# Fitting a minibinder to an AbiEii/AbiGii family nucleotidyl transferase

A phenylalanine on a loop, just beyond a largely hydrophobic strand, marked this site on the target, a nucleotidyl transferase AbiEii/AbiGii toxin family protein from a Cyclobacteriaceae bacterium. All structures and binding outcomes here were computed, and none was measured.

Target sequence: MSIFSLYHLEFLKALIQHGVKFLIIGGQAAIYYGVRRNTGDLDILVEPTRQNGEKLLLAFREMKLVVEDVKPEEFEQQLFLGLGFEPDAVDILSITPGVDFESAFRQSSVIEDSHVKLHIISLDDLIKNKEALNREGEKNLLDQYDVAVLRKINQQQK

Starting binder, 70 residues: QPPPIKYFIIFIRRAGWTPEAQIERQIRYLRKIIESLPNPKNEEEKEMLEYAKRNLELAKRKLKRIKKKQ

Structure prediction before any mutation:
Amino acid sequence: MSIFSLYHLEFLKALIQHGVKFLIIGGQAAIYYGVRRNTGDLDILVEPTRQNGEKLLLAFREMKLVVEDVKPEEFEQQLFLGLGFEPDAVDILSITPGVDFESAFRQSSVIEDSHVKLHIISLDDLIKNKEALNREGEKNLLDQYDVAVLRKINQQQK
Amino acid sequence: QPPPIKYFIIFIRRAGWTPEAQIERQIRYLRKIIESLPNPKNEEEKEMLEYAKRNLELAKRKLKRIKKKQ
């Protein structure tokens, strides 16, 4: 049984078909590691290179996603794209606090879901990421809750 | 058959952008979504339209507040 919606799986498959290098982070990663809650969006961290940005933009074109003024080299800088609305929302980041893409990808968990291989941020890096986030209101409370649960899970696995 | 992908950019943030520039671009994207749905055909499109309208008004208010502080 998949932890991803059908719309999110189609988005991920398109990225894989175009050779986009990315990590699943955020709430979906927390759920994978055992946090018992729902999430309304898919968060992905992409490799911050011009070449990966070119592949991502080609995938967007195939999906007929309207992206008018984003160029491949912008992925080398801090860029955040919010796509769609819950429950099918996707957030794409080139940079997120506490995480270096190259190191995090090397340490990532590889899972197979719905016949595709996916890279999920490691438990250690997920905790680092959520601790480095300084979001407002309810999002911050969820991050604190996630960290508390994830730390307990991490200790039990060691 | 897989369901159609229904993604629009609703938000963008770039290095070096001011909060004003970020909000102005968000307003432009939200207007495009609203213009694309003059006659929503199902519950998903109705919800998408309502979310876009609501967020457009919030973004306009945020923009006014930021411009007054300057």
């Amino acid at each position: 049984m998949s932890i991803f919606s059908l719309y999110h799986l189609e988005f991920l498959k398109a990225l894989i078909q175009h050779g986009v290098k990315f990590l699943i982070i955020g709430g979906q990663a927390a759920i994978y590691y055992g946090v018992r809650r729902n999430t309304g969006d898919l968060d992905i961290l992409v490799e911050p290179t011009r070449q990966n940005g070119e592949k991502l933009l080609l995938a967007f074109r195939e999906m007929k996603l309207v992206v008018e003024d984003v160029k491949p080299e912008e992925f080398e800088q801090q860029l955040f794209l919010g796509l769609g609305f819950e429950p099918d929302a996707v957030d794409i980041l080139s940079i997120t606090p506490g995480v270096d893409f190259e190191s995090a990808f090397r340490q990532s968990s590889v899972i197979e879901d719905s016949h595709v291989k996916l890279h999920i941020i490691s438990l250690d890096d997920l905790i680092k990421n959520k601790e480095a986030l300084n979001r407002e209101g309810e999002k911050n409370l969820l991050d604190q809750y996630d960290v508390a649960v994830l730390r307990k899970i991490n200790q039990q696995q060691k | 058959q897989p369901p159609p992908i229904k993604y629009f950019i609703i938000f963008i943030r770039r290095a070096g952008w001011t909060p004003e520039a970020q909000i102005e671009r968000q307003i432009r994207y939200l207007r495009k979504i609203i213009e694309s749905l003059p006659n929503p055909k199902n519950e998903e499109e109705k919800e998408m339209l309502e979310y876009a309208k609501r967020n457009l008004e919030l973004a306009k208010r945020k923009l006014k507040r930021i411009k007054k502080k300057q």

That phenylalanine, target F85, initially lay against binder I10, I33, M48 and Y51. The binder's strand and flanking loops made backbone hydrogen bonds to target Q78, F80, G82 and G84, while binder R14 and R25 formed salt bridges with target E74 and D69, respectively. Each step was built on the best design so far and compared with it.

## Step 1: I5D and I12V

The I5D and I12V variant brought no clear gain or loss in predicted binding, and was not kept. Aspartate gave up binder I5's contacts with target E10 and M63. Valine at position 12 still touched target L79 and L81 and, in a shifted pose, also reached E68 and V70. These changes may have offset each other.

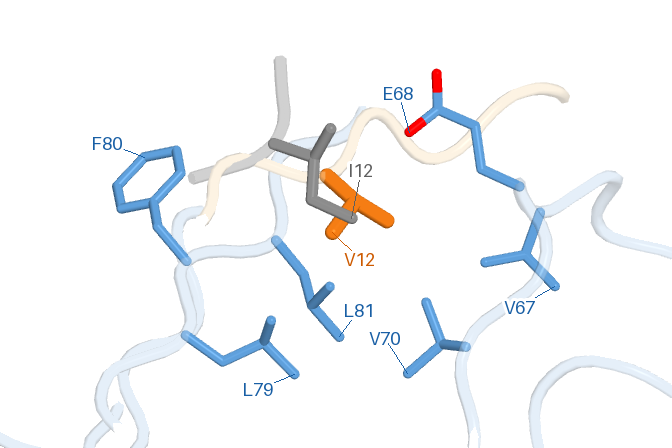
I12V, with the old side chain gray, the new one orange, and target residues including E68, V70, L79 and L81 blue. Here and below, any dashes link polar atoms that lie close in one sampled model; some don't hold up in repeat predictions, and the text doesn't count them.

## Step 2: I10V and Y29F

The predicted outcome for I10V with Y29F was a gain of affinity, and both were carried forward. Binder I10 had touched target F85 and bonded to the G82 backbone. Valine instead nestled among target F60, L65, V67, L81 and L83, making backbone hydrogen bonds with V66 and E68.

Without its hydroxyl, binder position 29 traded a hydrogen bond to target D69 for packing along V66, V67 and E68. Better hydrophobic burial probably helped, though neither substitution was tested alone.

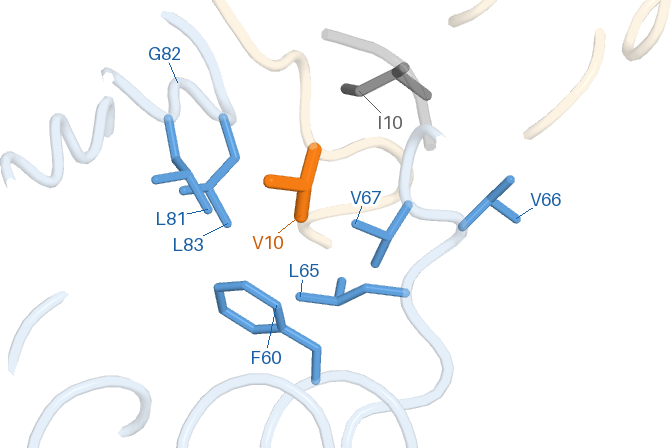
I10V among target F60, L65, V67, L81 and L83, with the old binder laid onto the new pose.

## Step 3: P3F and R25H

Predicted binding with P3F and R25H improved, so both stayed. Binder P3 had only grazed target Y7, and phenylalanine found no stable partner. Binder R25, by now salt-bridged to target E68, gave way to a histidine that rested against E68 and hydrogen-bonded to it. Binder L58 also reached target F85. These contacts did not clearly explain the gain.

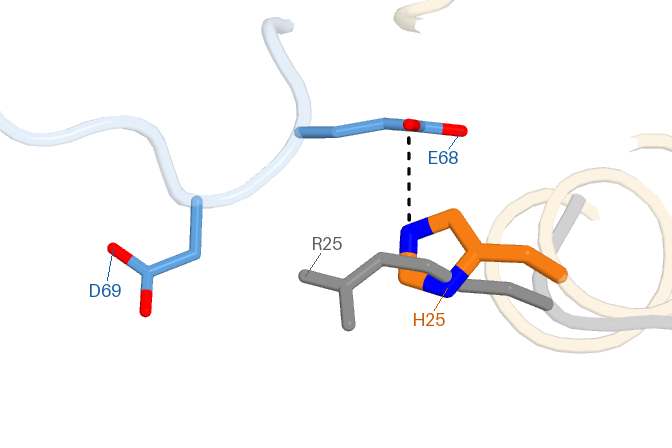
R25H beside target E68 and D69.

## Step 4: F29Y and N55Q

Next came F29Y and N55Q, which hurt modelled binding and were dropped. The restored tyrosine left target V66, V67 and E68 for D69, and glutamine lost binder N55's contact with target F85. The backbone bond from binder F8 to target V66 also disappeared. A hydroxyl at position 29 may have suited this surface poorly, consistent with step 2, but N55Q could have contributed.

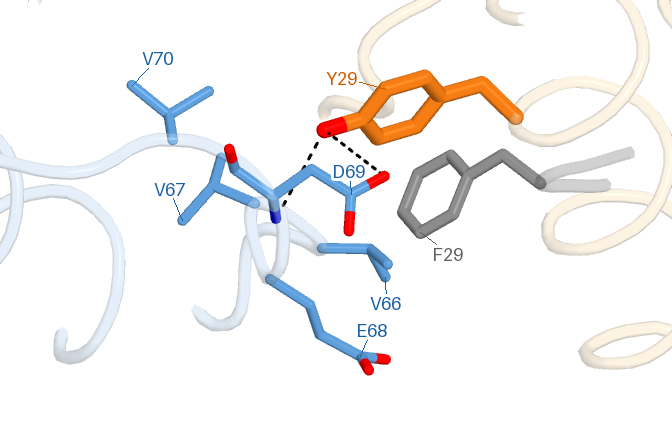
F29Y near target V66, V67, E68 and D69.

## Step 5: R14K

As a result of R14K, predicted affinity rose, and lysine joined the best design so far. Like arginine, it hydrogen-bonded to the target D69 backbone and formed a salt bridge with E74, but it also lay against E74. Elsewhere, binder K6 gained a salt bridge to target D88. Lysine's smaller charged tip may have fitted this acidic corner more easily.

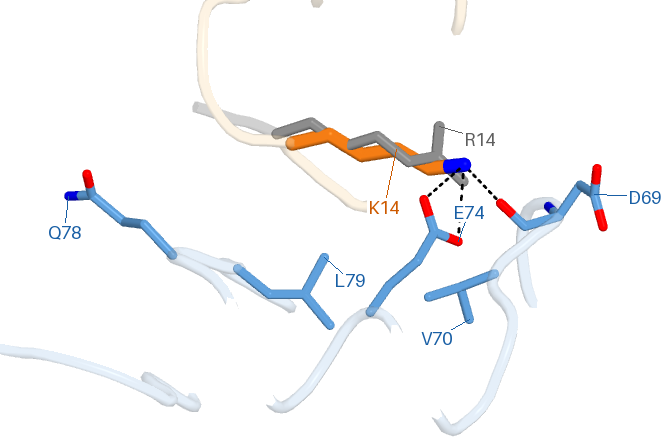
R14K with target D69, V70 and E74.

## Step 6: V10R and Y51V

The V10R and Y51V variant was predicted to bind far worse and was discarded. Arginine left valine's hydrophobic cluster for target G82, G84 and F85, forming a salt bridge with D91 as the pose shifted. Binder position 51 still touched target F85. The cluster probably could not house a long, charged side chain, and the new salt bridge did not rescue the pair.

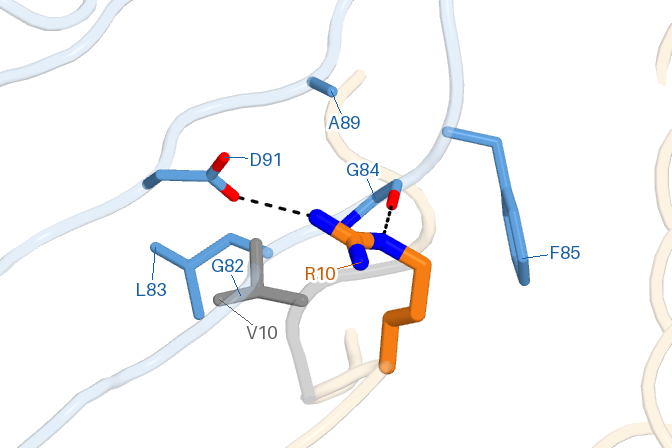
V10R near target G82, G84, F85 and D91, with the old binder laid onto the new pose.

## Step 7: I12V

For I12V alone, the prediction was a loss of affinity, so isoleucine stayed. Both residues hydrogen-bonded through the backbone to target E68 and touched E68 and L81. The contacts left the loss unexplained, although valine, one carbon smaller, may have filled the space less well in this pose.

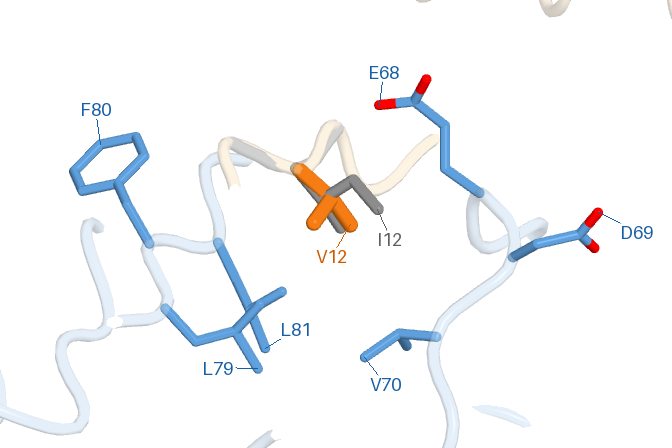
I12V beside target E68, V70 and L81.

## Step 8: R13Y and R54E

Computed binding with R13Y and R54E worsened, and neither was kept. Tyrosine preserved binder R13's backbone bond and packing with target F80, while glutamate lost binder R54's faint contact with target F85. Binder V10 and I12 both lost backbone bonds to target E68. Removing positive charge from the partner of an acidic site may have mattered too.

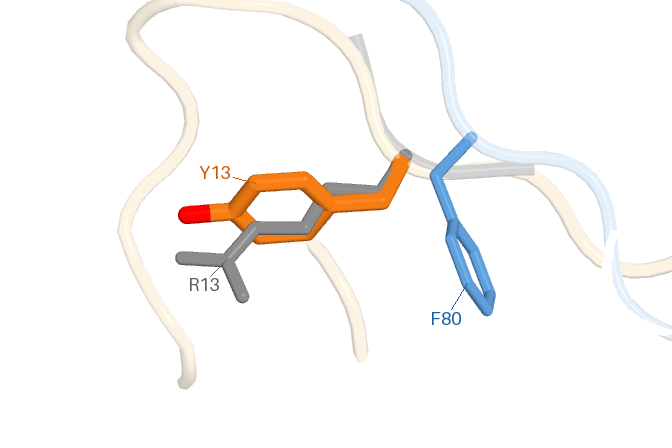
R13Y against target F80.

## Step 9: R13M

Then came R13M, which hurt predicted binding severely and was rejected. Methionine kept the backbone bond to target F80 but no longer lay against that residue. The pose shifted, and binder F8 exchanged its backbone bond with target V66 for one with G84. Arginine's flat, charged end can stack on aromatic rings, which may have helped hold the strand in place.

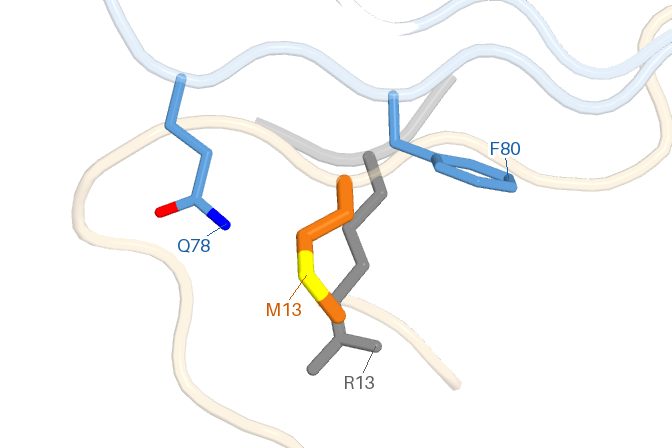
R13M near target Q78 and F80.

## Step 10: F11W and A15P

As a result of F11W and A15P, expected affinity fell sharply, and both were dropped. Binder F11 and A15 had made backbone bonds to target G82 and Q78, respectively. The variant could not be placed reliably, so its contacts were unknown. Proline lacks a backbone amide hydrogen and tryptophan adds bulk; either could have disturbed strand pairing.

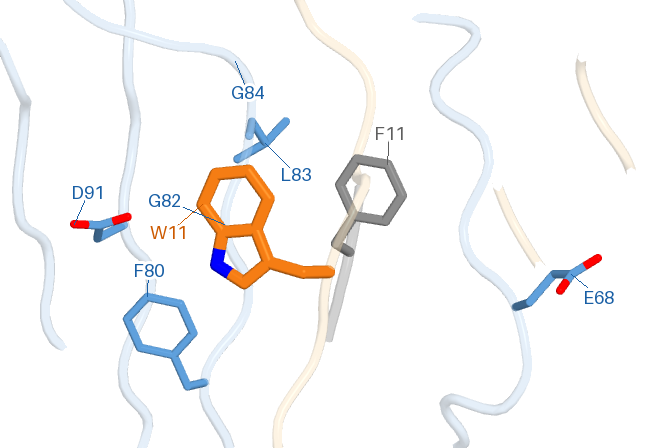
F11W with target F80, G82, L83 and G84.

## Step 11: R13E and Y51F

The R13E and Y51F variant was set aside, with far weaker predicted binding. Glutamate retained the backbone bond and packing with target F80, and phenylalanine still met target F85. Yet the pose shifted, and binder Y7 lost its packing with target G84 and D88. Touching F80 was apparently not enough, and positive charge at binder position 13 may have counted as well.

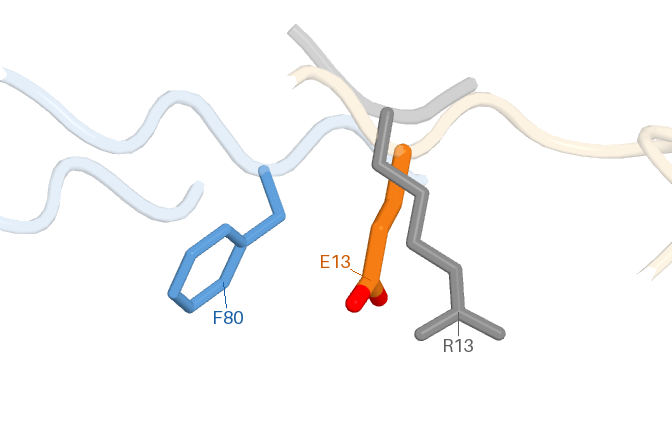
R13E beside target F80.

## Step 12: K14R and Q26E

The computed outcome for K14R with Q26E was a large loss of affinity, so neither stayed. Arginine kept the bonds to target D69 and E74 and added a salt bridge to E68, but lost lysine's packing against E74. Glutamate lost binder Q26's glancing contact with target E68. Reversing step 5 probably cost something, and negative charge near E68 may have added repulsion.

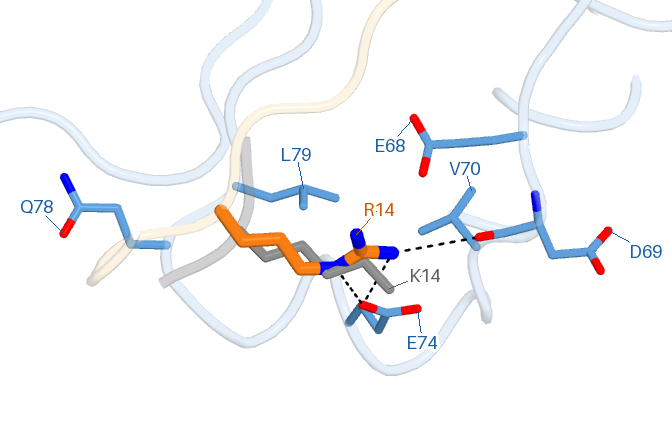
K14R among target E68, D69 and E74.

## Step 13: K6Q and F8Y

Modelled binding with K6Q and F8Y improved, and both entered the best design so far. Glutamine gave up lysine's salt bridge to target D88, instead bonding backbone to backbone with G84 and resting against G84 and F85. Tyrosine kept binder F8's backbone bond to target V66 and added contact with K64 and L65. The binder loop thus gripped both target segments, a plausible benefit that could not be assigned to either substitution alone.

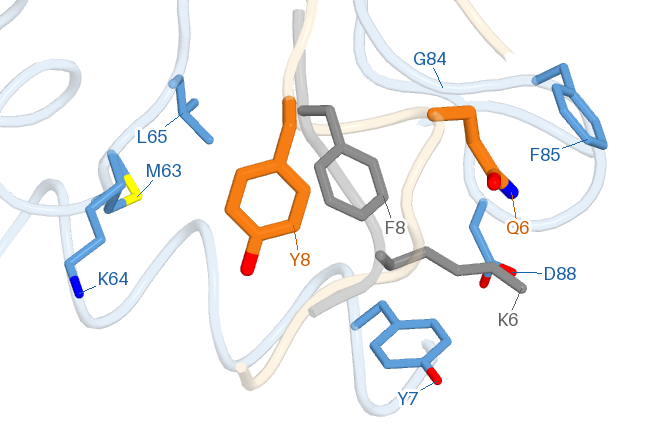
F8Y and K6Q with target K64, L65, G84, F85 and D88.

## Step 14: F11Y and R13M

The next pair, F11Y and R13M, greatly weakened predicted binding and was discarded. Tyrosine kept the backbone bond to target G82 and gained contact with F80, while methionine again lost arginine's packing there. Binder Y7 also came away from target L83 and V90. Given step 9, R13M was the likelier cause.

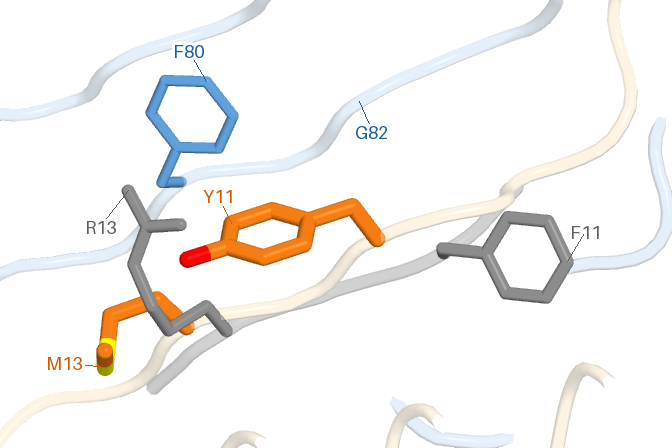
F11Y and R13M beside target F80 and G82.

## Step 15: V10W

As a result of V10W, much predicted affinity was lost, and valine stayed. Tryptophan still touched target V67 but left L65 and L81, meeting V66, D69 and L83 instead. Binder Y7 lost contact with target F11, L83 and G84. Hydrophobicity alone seemed insufficient, as the large ring probably did not fit valine's space.

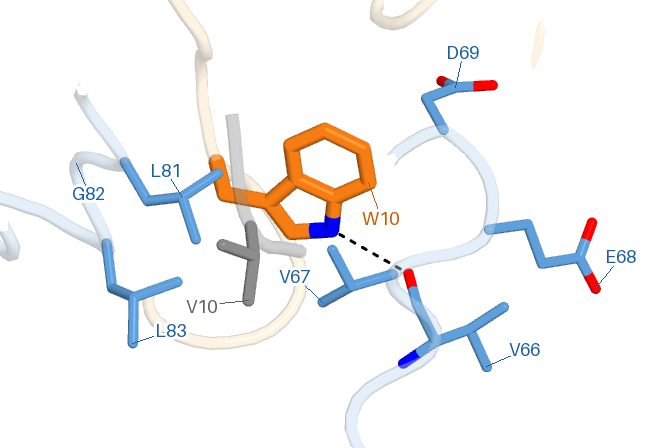
V10W among target V66, V67, D69, L81 and L83.

## Step 16: P4L

The P4L variant was predicted to bind worse and was dropped. Proline had rested against target Y7, whereas leucine reached target E10, F11 and M63. Binder F3 lost the contact it had by then made with target F11, and binder Q6 lost its bond to target G84. Leucine may have competed with its neighbour while removing proline's restraint on the loop.

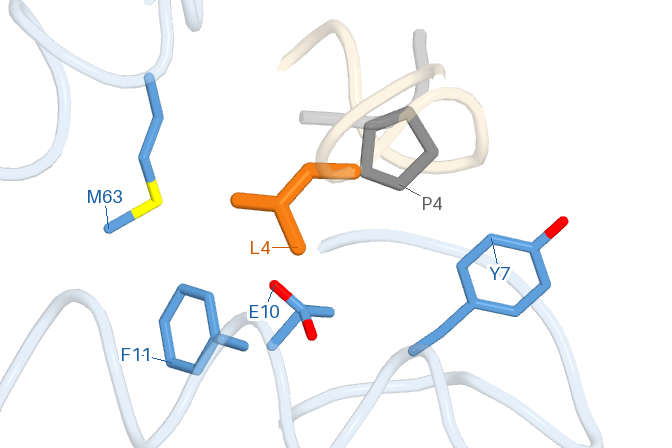
P4L near target Y7, E10, F11 and M63, with the old binder laid onto the new pose.

## Step 17: F11Y and K14R

For F11Y with K14R, the prediction was a loss of affinity, and neither was kept. Tyrosine preserved the backbone bond to target G82. Arginine maintained the bonds to target D69 and E74 but again lacked lysine's packing against E74. This agreed with step 5, leaving the effect of F11Y itself uncertain.

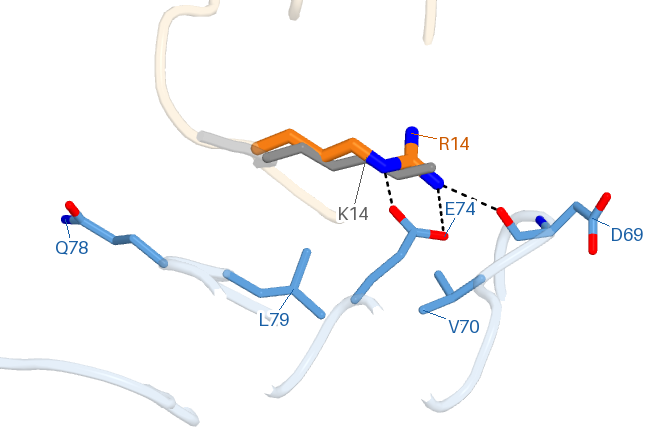
K14R with target D69, E74 and Q78.

## The final design

The best design overall came from step 13 and carried P3F, K6Q, F8Y, I10V, R14K, R25H and Y29F. It was predicted to bind far better than the start, with a confidently modelled interface.

Final sequence: QPFPIQYYIVFIRKAGWTPEAQIEHQIRFLRKIIESLPNPKNEEEKEMLEYAKRNLELAKRKLKRIKKKQ

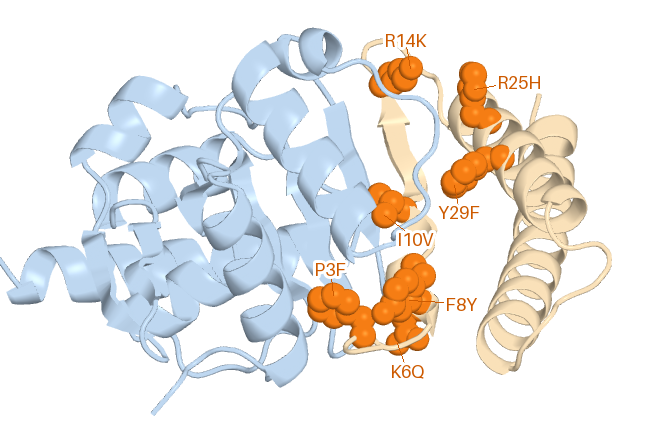
The whole final complex, with the target pale blue, the binder pale orange, and side chains that differ from the start as orange spheres.

## What this target wanted from a binder

The predictions favored a binder strand and adjoining loops that made backbone bonds to target Q78, F80, G82 and G84 along one segment and V66 along another. On that strand, they preferred a small hydrophobic valine at position 10 against target L65, V67 and L81, isoleucine at 12 against target L81, arginine at 13 on target F80, and lysine at 14 beside target E74.

Around this core, the favored design placed aromatic side chains: binder F3 on target E10, F11 and M63; binder Y7 among target F11, L83 and V90; binder Y8 by target K64 and L65; and binder F29 along target V66 to E68. Binder Q6 met target G84 and F85. Support for these came from contacts or paired substitutions, so their individual value was less certain.

The predictions disfavored bulk or charge at binder position 10, shortening I12, replacing R13 or P4, and restoring arginine at 14. Pairs containing A15P or Q26E also fared poorly. New salt bridges did not guarantee better predicted binding, and preserving the strand's fit appeared to matter more.